# Shaping a minibinder against a DUF192 protein

Our target was a DUF192 domain-containing protein from Bacillaceae.

Target sequence: MKERNILIPYQIKKADSFFKRLKGLMFRKEPLKDEGLWIIPCNAVHMFFMKFPIDVVLLNEQHKVIEMHHSLKPWKMTKPQKAAYSTLELPAGAIEMLDIQIGNRILCQNQQGKVG

Starting binder: EVDLSKLELLGEPDVDEVLEDGTPAVIFAWPARDESGVTGRAVVIVTKDQLLIAFYPDGQDAPSSFSSDEKILEALGISVDALRRRLEEFAASQ

Backbone model:
Amino acid sequence: MKERNILIPYQIKKADSFFKRLKGLMFRKEPLKDEGLWIIPCNAVHMFFMKFPIDVVLLNEQHKVIEMHHSLKPWKMTKPQKAAYSTLELPAGAIEMLDIQIGNRILCQNQQGKVG
Amino acid sequence: EVDLSKLELLGEPDVDEVLEDGTPAVIFAWPARDESGVTGRAVVIVTKDQLLIAFYPDGQDAPSSFSSDEKILEALGISVDALRRRLEEFAASQ
């Protein structure tokens, strides 16, 4: 398991109610830029009504990466991941740019400054 | 997969109105049970041009089935026209 911590340099909003989690980034016209969405609890992602691809990272309760999807396209979805507690939706290309790997621990603005 | 036409609706829907980048949408979420007894939410998302029906089992954030077939709503006793009228009312209030 990787021991590296990754600090996400983007502004991360939290989606923690049924409708916020379901809505996610639906209907948004502009791709994510230096921002993302942390969906909690969440063990799968759907891209219903999305207008652009995103990178998706699935996290366990310790905020460690257990699954990743590069450039997940509109109208695709992931299968439920039993070990996932939350997901992080990032600009397409962010996983590669930030060198995020399975086992890394994710630290983000929501973790450091409270989301609320 | 779940047969959406055989869901049992267990009450009144929760309703959420969404306006994102000028796109009005309405999301309806009924408490529901599938034919195997699994509880969750039957979700209908309505926009001007699209309709999506999905069942989200409790404890799961991916739908077990989804469709755009309006006949499913008829089978569930849900008026498509009523849902579209709700969208039109929301859009007009903007």
């Amino acid at each position: 398991m990787k021991e590296r911590n990754i600090l996400i340099p983007y502004q991360i909003k939290k989606a923690d109610s049924f409708f916020k989690r379901l809505k996610g980034l639906m209907f948004r016209k502009e791709p994510l830029k230096d921002e993302g969405l942390w969906i909690i609890p969440c063990n799968a992602v759907h891209m219903f009504f999305m207008k652009f691809p995103i990178d998706v990272v699935l996290l366990n309760e310790q905020h460690k990466v257990i699954e990743m999807h590069h450039s997940l396209k509109p109208w695709k979805m992931t299968k439920p991941q039993k070990a996932a507690y939350s997901t992080l939706e990032l600009p397409a290309g962010a996983i590669e740019m930030l060198d995020i790997q399975i086992g890394n621990r994710i630290l983000c603005q929501n973790q450091q400054g409270k989301v609320g | 997969e779940v047969d959406l036409s055989k869901l049992e609706l267990l009450g009144e829907p929760d309703v959420d109105e969404v306006l994102e980048d000028g796109t009005p949408a309405v999301i309806f979420a009924w408490p529901a049970r599938d034919e195997s007894g699994v509880t969750g939410r039957a979700v209908v998302i309505v926009t001007k041009d699209q309709l999506l029906i999905a069942f989200y089992p409790d404890g799961q954030d991916a739908p077990s089935s989804f469709s755009s077939d309006e006949k499913i709503l008829e089978a569930l006793g849900i008026s498509v026209d009523a849902l579209r009228r709700r969208l039109e009312e929301f859009a007009a209030s903007q």

Every structure and outcome here reflects how a prediction model saw the interface, and none was measured in a lab.

## The binder's sheet and the target's phenylalanines

We began with A25I and L52K. The binder's A25, on strand 2, lay against target F27, while L52, on strand 4, met target F48 and F49. This variant ranked far lower than the start. I25 still reached F27, although binder V18 and T23 lost it, and K52 kept only F49. A charge beside aromatic rings was plausibly costly, but crowding at position 25 may also have mattered.

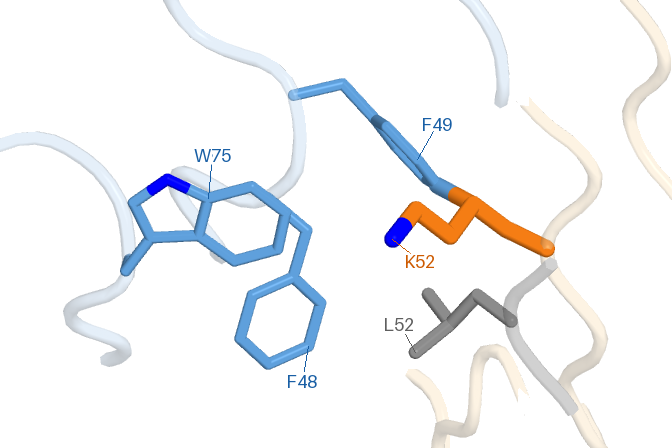
L52K beside target F48, F49 and W75, with the old side chain gray, the new one orange and target residues blue. These views use one predicted model apiece and draw its polar contacts as dashes; the text follows the consensus of the predictions, so the two can differ.

Next came E20D, A29I, R41Y and P63V. In the starting binder, E20 touched target F27 and R28, A29 met F19, R41 met F18, and the loop residue P63 rested against F48 and M77. Predicted affinity was much lower. The binder could not be placed reliably, leaving no contacts to explain why.

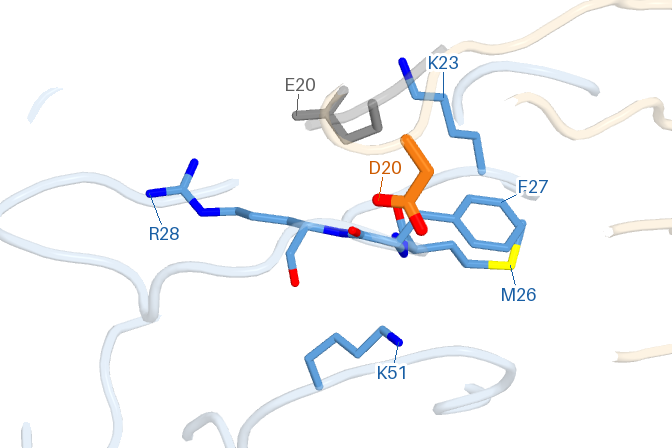
E20D laid onto the earlier design's pose, near target K23, F27 and R28.

Again from the start, we tried D16M, D21F, R41L and Q50K. Binder D16, R41 and Q50 touched target F19, F18 and F49 respectively, and D21, in a loop, hydrogen-bonded with target K29. The set was predicted to be strongly deleterious, and its binding arrangement was uncertain. Phenylalanine cannot make aspartate's side-chain hydrogen bond, which is one possible cause among several.

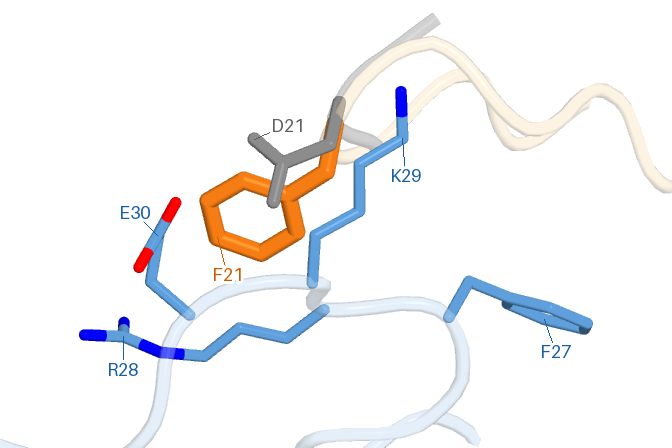
D21F with target F27, R28, K29 and E30.

D16E and V18I each added a carbon on strand 1, where D16 touched target F19 and V18 touched target K23 and F27. The pair ranked higher and became the current lead. E16 stayed with F19, I18 kept only K23, and binder T47 picked up target F49. The longer side chains may have fitted the target's helix better, though neither was tested alone.

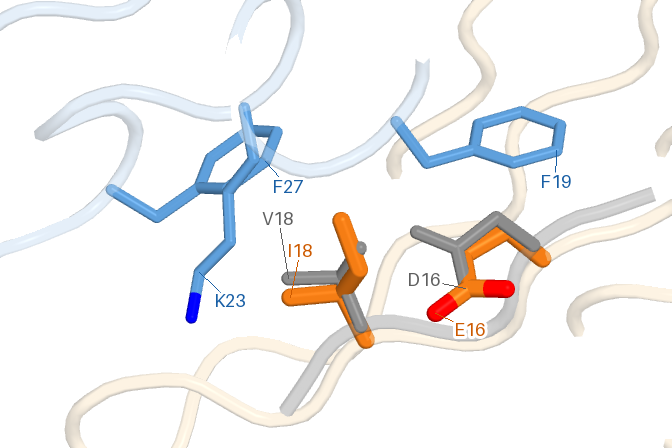
V18I and D16E facing target F19, K23 and F27.

## Around target F48, W75 and P80

To that lead we added Q50M and F66H. Binder Q50 sat on strand 4 against target F49 and W75, and F66, on strand 5, met target F48 and M77. These substitutions were predicted to be beneficial, and both were carried forward. M50 kept the same partners, while H66 retained only F48. Nonpolar methionine plausibly suited the aromatic surface better than an amide, but its share cannot be separated from the histidine's.

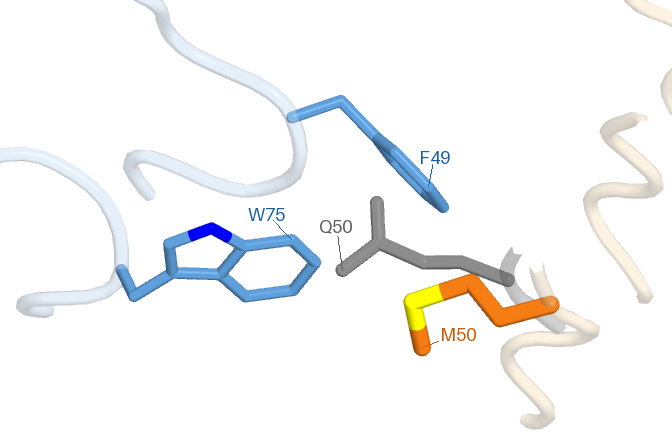
Q50M next to target F49 and W75.

The following variant combined R41L, where the strand 3 arginine touched target F18, with H66F, where the histidine touched target F48. It ranked lower than the current lead. L41 kept F18 and F66 regained target M77. The binder's loop also gained contacts with target N43 and P80, while its V43 lost target L22. Those changes offered no clear explanation, though partly exposed sites may favor some polarity.

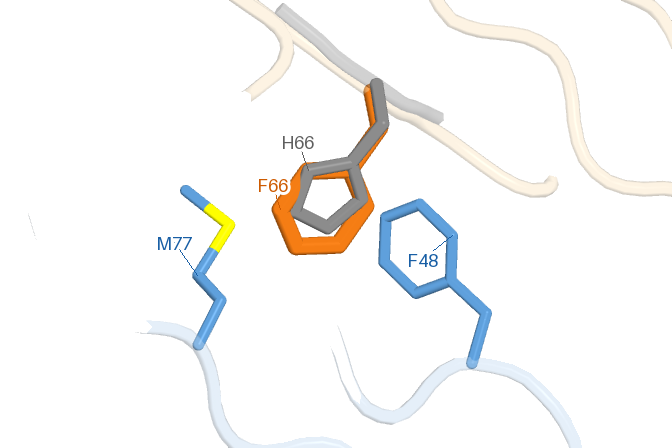
H66F alongside target F48 and M77.

Then we paired I18S with A62F. Binder I18 leaned on target K23, and the loop residue A62 only grazed target A44 and P80. Predicted affinity came out lower. F62 made fuller contact with A44 and P80, but S18 hardly reached K23 or F27. Lost packing on strand 1 may have outweighed anything the ring added.

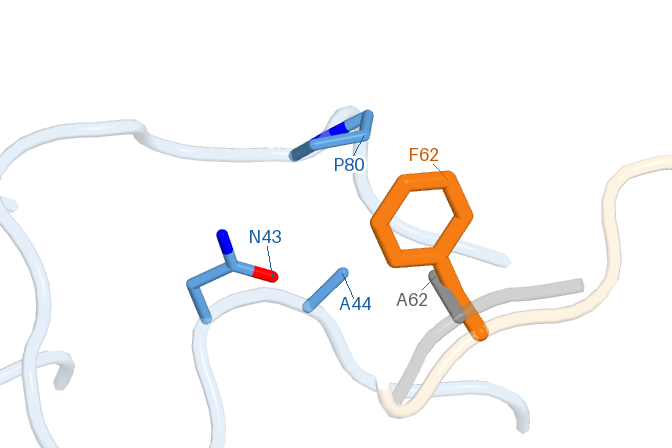
A62F among target N43, A44 and P80.

## Strands 1 to 4 and the target's helix

V15I changed a strand 1 valine that just brushed target F19. It was predicted to be neutral, and the current lead stood. I15 had no consistent target contact, so the extra carbon probably had little to act on.

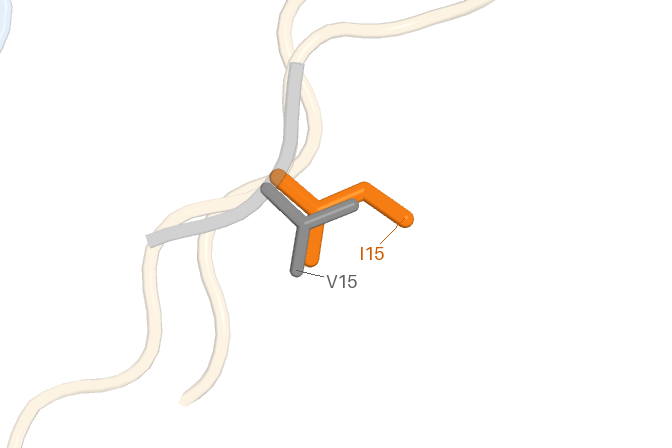
V15I, with no target residue near enough to be drawn.

Now consider D21R, A25M, I45W and M50F. Binder D21 hydrogen-bonded with target K29, A25 touched F27, I45 on strand 3 met M26 and F49, and M50 met F49 and W75. Together they were predicted to be very harmful. No dependable complex emerged. Every replacement was larger, so crowding is a reasonable guess, as is the charge reversal near target K29.

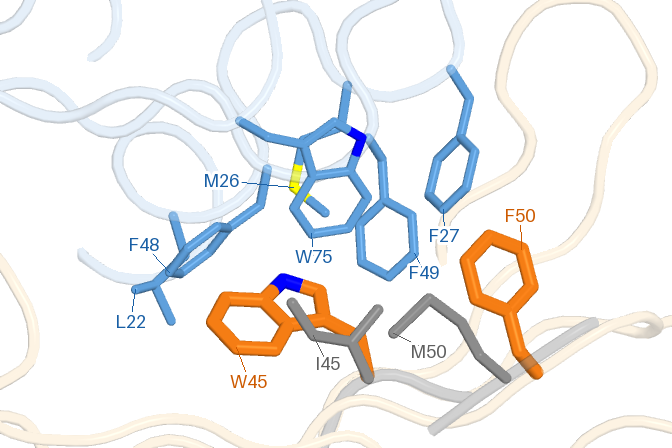
I45W and M50F with target M26, F27, F48, F49 and W75.

Y56Q replaced a strand 4 tyrosine that lay against target L22 and H46 and hydrogen-bonded to that histidine. The variant ranked higher and took over as the current lead. Q56 only skimmed target F18 and L22. Elsewhere, binder A29 gained target F18, L52 gained W75, and the D61 backbone bonded to N43, while V43 lost F18 and P63 lost M77. Perhaps the tyrosine's hydroxyl cost more to accommodate than its hydrogen bond returned.

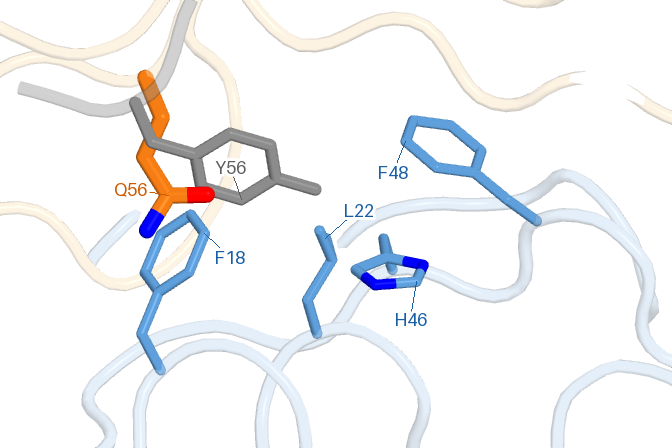
Y56Q near target F18, L22, H46 and F48.

On this new background came V15I again, with the valine still at the fringe of target F19. Predicted affinity was essentially unchanged, and valine stayed. Isoleucine made the same glancing contact, suggesting a position peripheral to the interface.

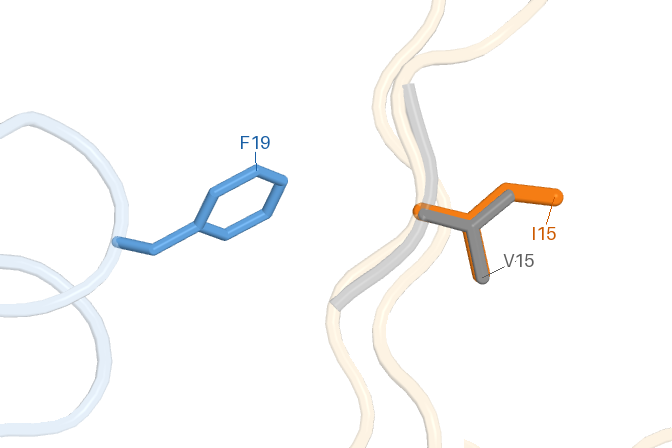
V15I and target F19.

## The binder's loops and neighboring strands

Another variant carried I18Y, D21W, T23V and Q60L. Binder I18 touched target K23, D21 bonded with K29, T23 touched F27, and Q60 touched P80. It ranked far below the current lead. Y18 added F27 and a hydrogen bond to the backbone of target M26, and V23 and L60 kept their partners. W21, however, exchanged the K29 bonds for contact with target F27 and R28, both of which binder E20 lost. The tryptophan may have undone a polar anchor and displaced its neighbor, though it was not tested alone.

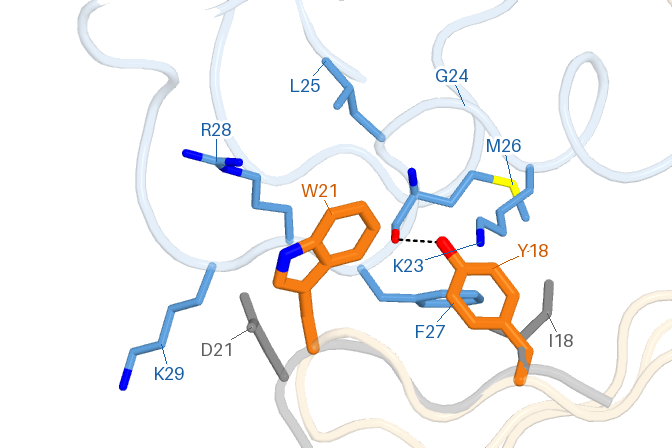
D21W and I18Y along the target stretch from K23 to K29.

We moved on to T47W and D61M. Binder T47, on strand 3, touched target F27 and F49, while the loop residue D61 touched target C42 and hydrogen-bonded with N43. This pair was predicted to be deleterious. W47 additionally reached target K51, and binder T23 lost F27. M61 lay against target R21, P41 and C42 without the N43 bonds. Either those missing bonds or the tryptophan's bulk could have been responsible.

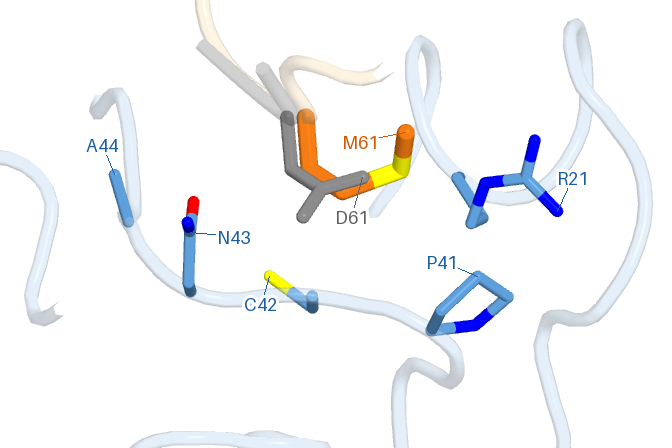
D61M beside target R21 and P41 through A44.

P24V, V38K, Q56F and H66Y arrived together. Binder P24 and V38 had no lasting target contact, Q56 skimmed target F18 and L22, and H66 touched target F48. Predicted affinity was higher, making this the current lead. V24 and K38 stayed clear of the target, F56 settled against L22 and H46, and Y66 covered F48 and M77. Phenylalanine at 56 restored a ring without the hydroxyl, which fits our earlier guess, and tyrosine at 66 offered a ring with a polar tip. Still, no single substitution can take the credit.

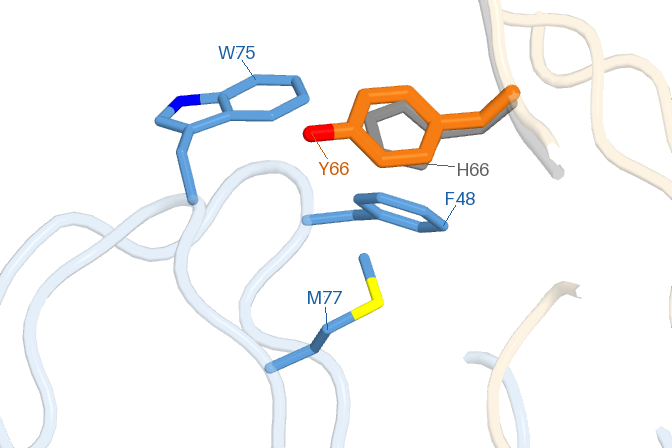
H66Y with target F48, W75 and M77.

## Along the target from F19 to F27

From there we tried E20I and A54G. Binder E20 now formed a salt bridge with target K23 besides touching F27 and R28, and A54, on strand 4, scarcely met target F48. The variant ranked lower. I20 kept only F27, and G54 had no stable contact. Binder E16 took up a salt bridge to K23, which apparently did not make up for losing E20 or for putting a flexible glycine in a strand.

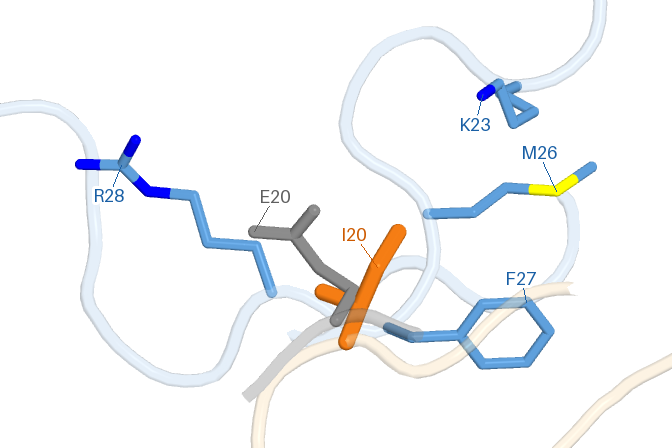
E20I facing target K23, M26, F27 and R28.

D14L replaced a strand 1 aspartate resting against target F19. It was predicted to be harmless but no improvement, so it was left behind. Leucine touched the same ring, suggesting that extra hydrophobicity bought little here.

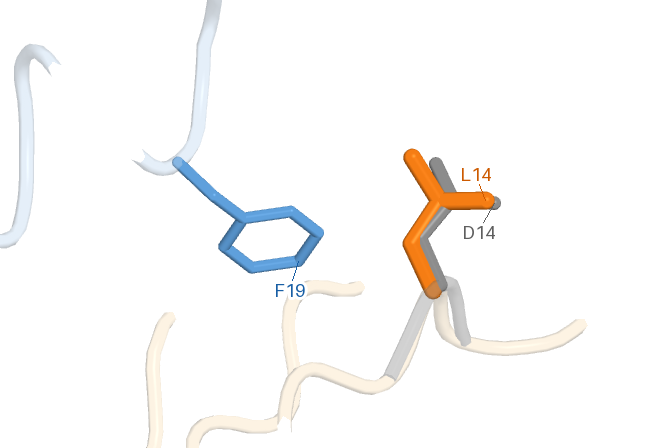
D14L next to target F19.

On strand 2, I27Y changed an isoleucine nestled against target F19 and L22. Here predicted affinity was lower. Y27 kept both partners and spread to target K23, M26 and F27, while binder I18 lost the F27 contact it had in the current lead. The ring probably crowded a space that isoleucine already filled, so reaching more residues did not mean fitting better.

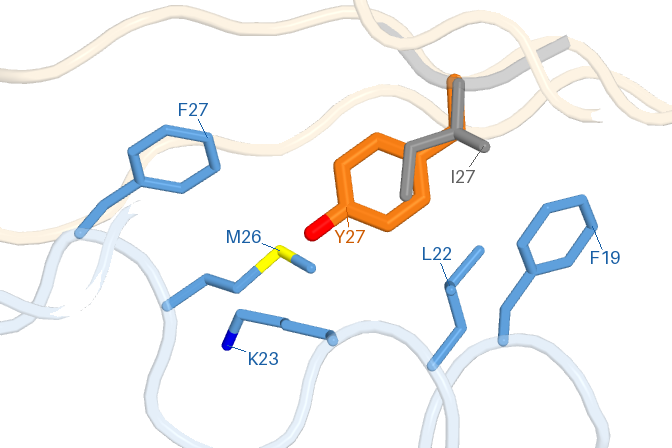
I27Y among target F19, L22, K23, M26 and F27.

D61N removed the charge from a binder aspartate that by now formed a salt bridge with target R21, touched C42 and A44, and hydrogen-bonded with N43. The variant ranked about level with the current lead and was not adopted. N61 bonded to the backbone of R21, and its own backbone paired with those of target A44 and H46. One polar network seems to have compensated for the other.

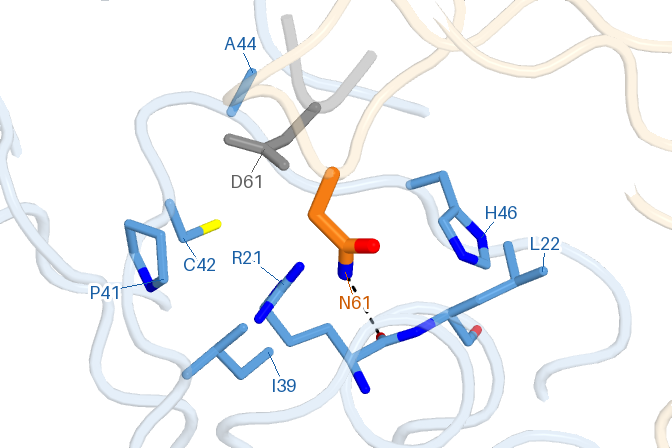
D61N with target R21, C42, A44 and H46.

## The whole interface

The best design overall carried D16E, V18I, P24V, V38K, Q50M, Y56F and F66Y. It ranked far higher than the start, and its interface was predicted with confidence.

Final binder: EVDLSKLELLGEPDVEEILEDGTVAVIFAWPARDESGKTGRAVVIVTKDMLLIAFFPDGQDAPSSYSSDEKILEALGISVDALRRRLEEFAASQ

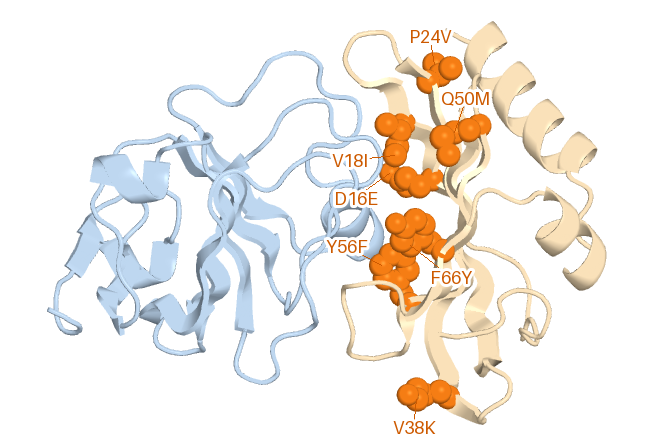
The final complex, with the target pale blue, the binder pale orange and side chains that differ from the start as orange spheres.

So what did this target want? The predictions favored a sheet of modestly sized, largely nonpolar side chains against its aromatic surface. Binder I18, A25, I27 and A29 met the region around target F18, F19, L22 and F27, while binder I45, M50 and L52 covered target M26, F48, F49 and W75. The best combination had phenylalanine at binder position 56, where tyrosine ranked below glutamine, and a ring with a polar group at 66.

Around that core, the predictions favored polar partners: binder E20 by target K23 and R28, D21 bonded to target K29, and aspartate or asparagine at 61 near target R21. Every variant that replaced D21 ranked far lower, although each carried other substitutions too. The nonpolar substitutions tried at binder positions 14 and 15 made little difference.

The clearest thing to avoid was tyrosine at binder position 27, since it was tested alone. With less certainty, the combined variants argued against a charge at 52, a small polar residue at 18, extra bulk at 25, 45 or 47, and trading the loops' hydrogen bonds for hydrophobic contact.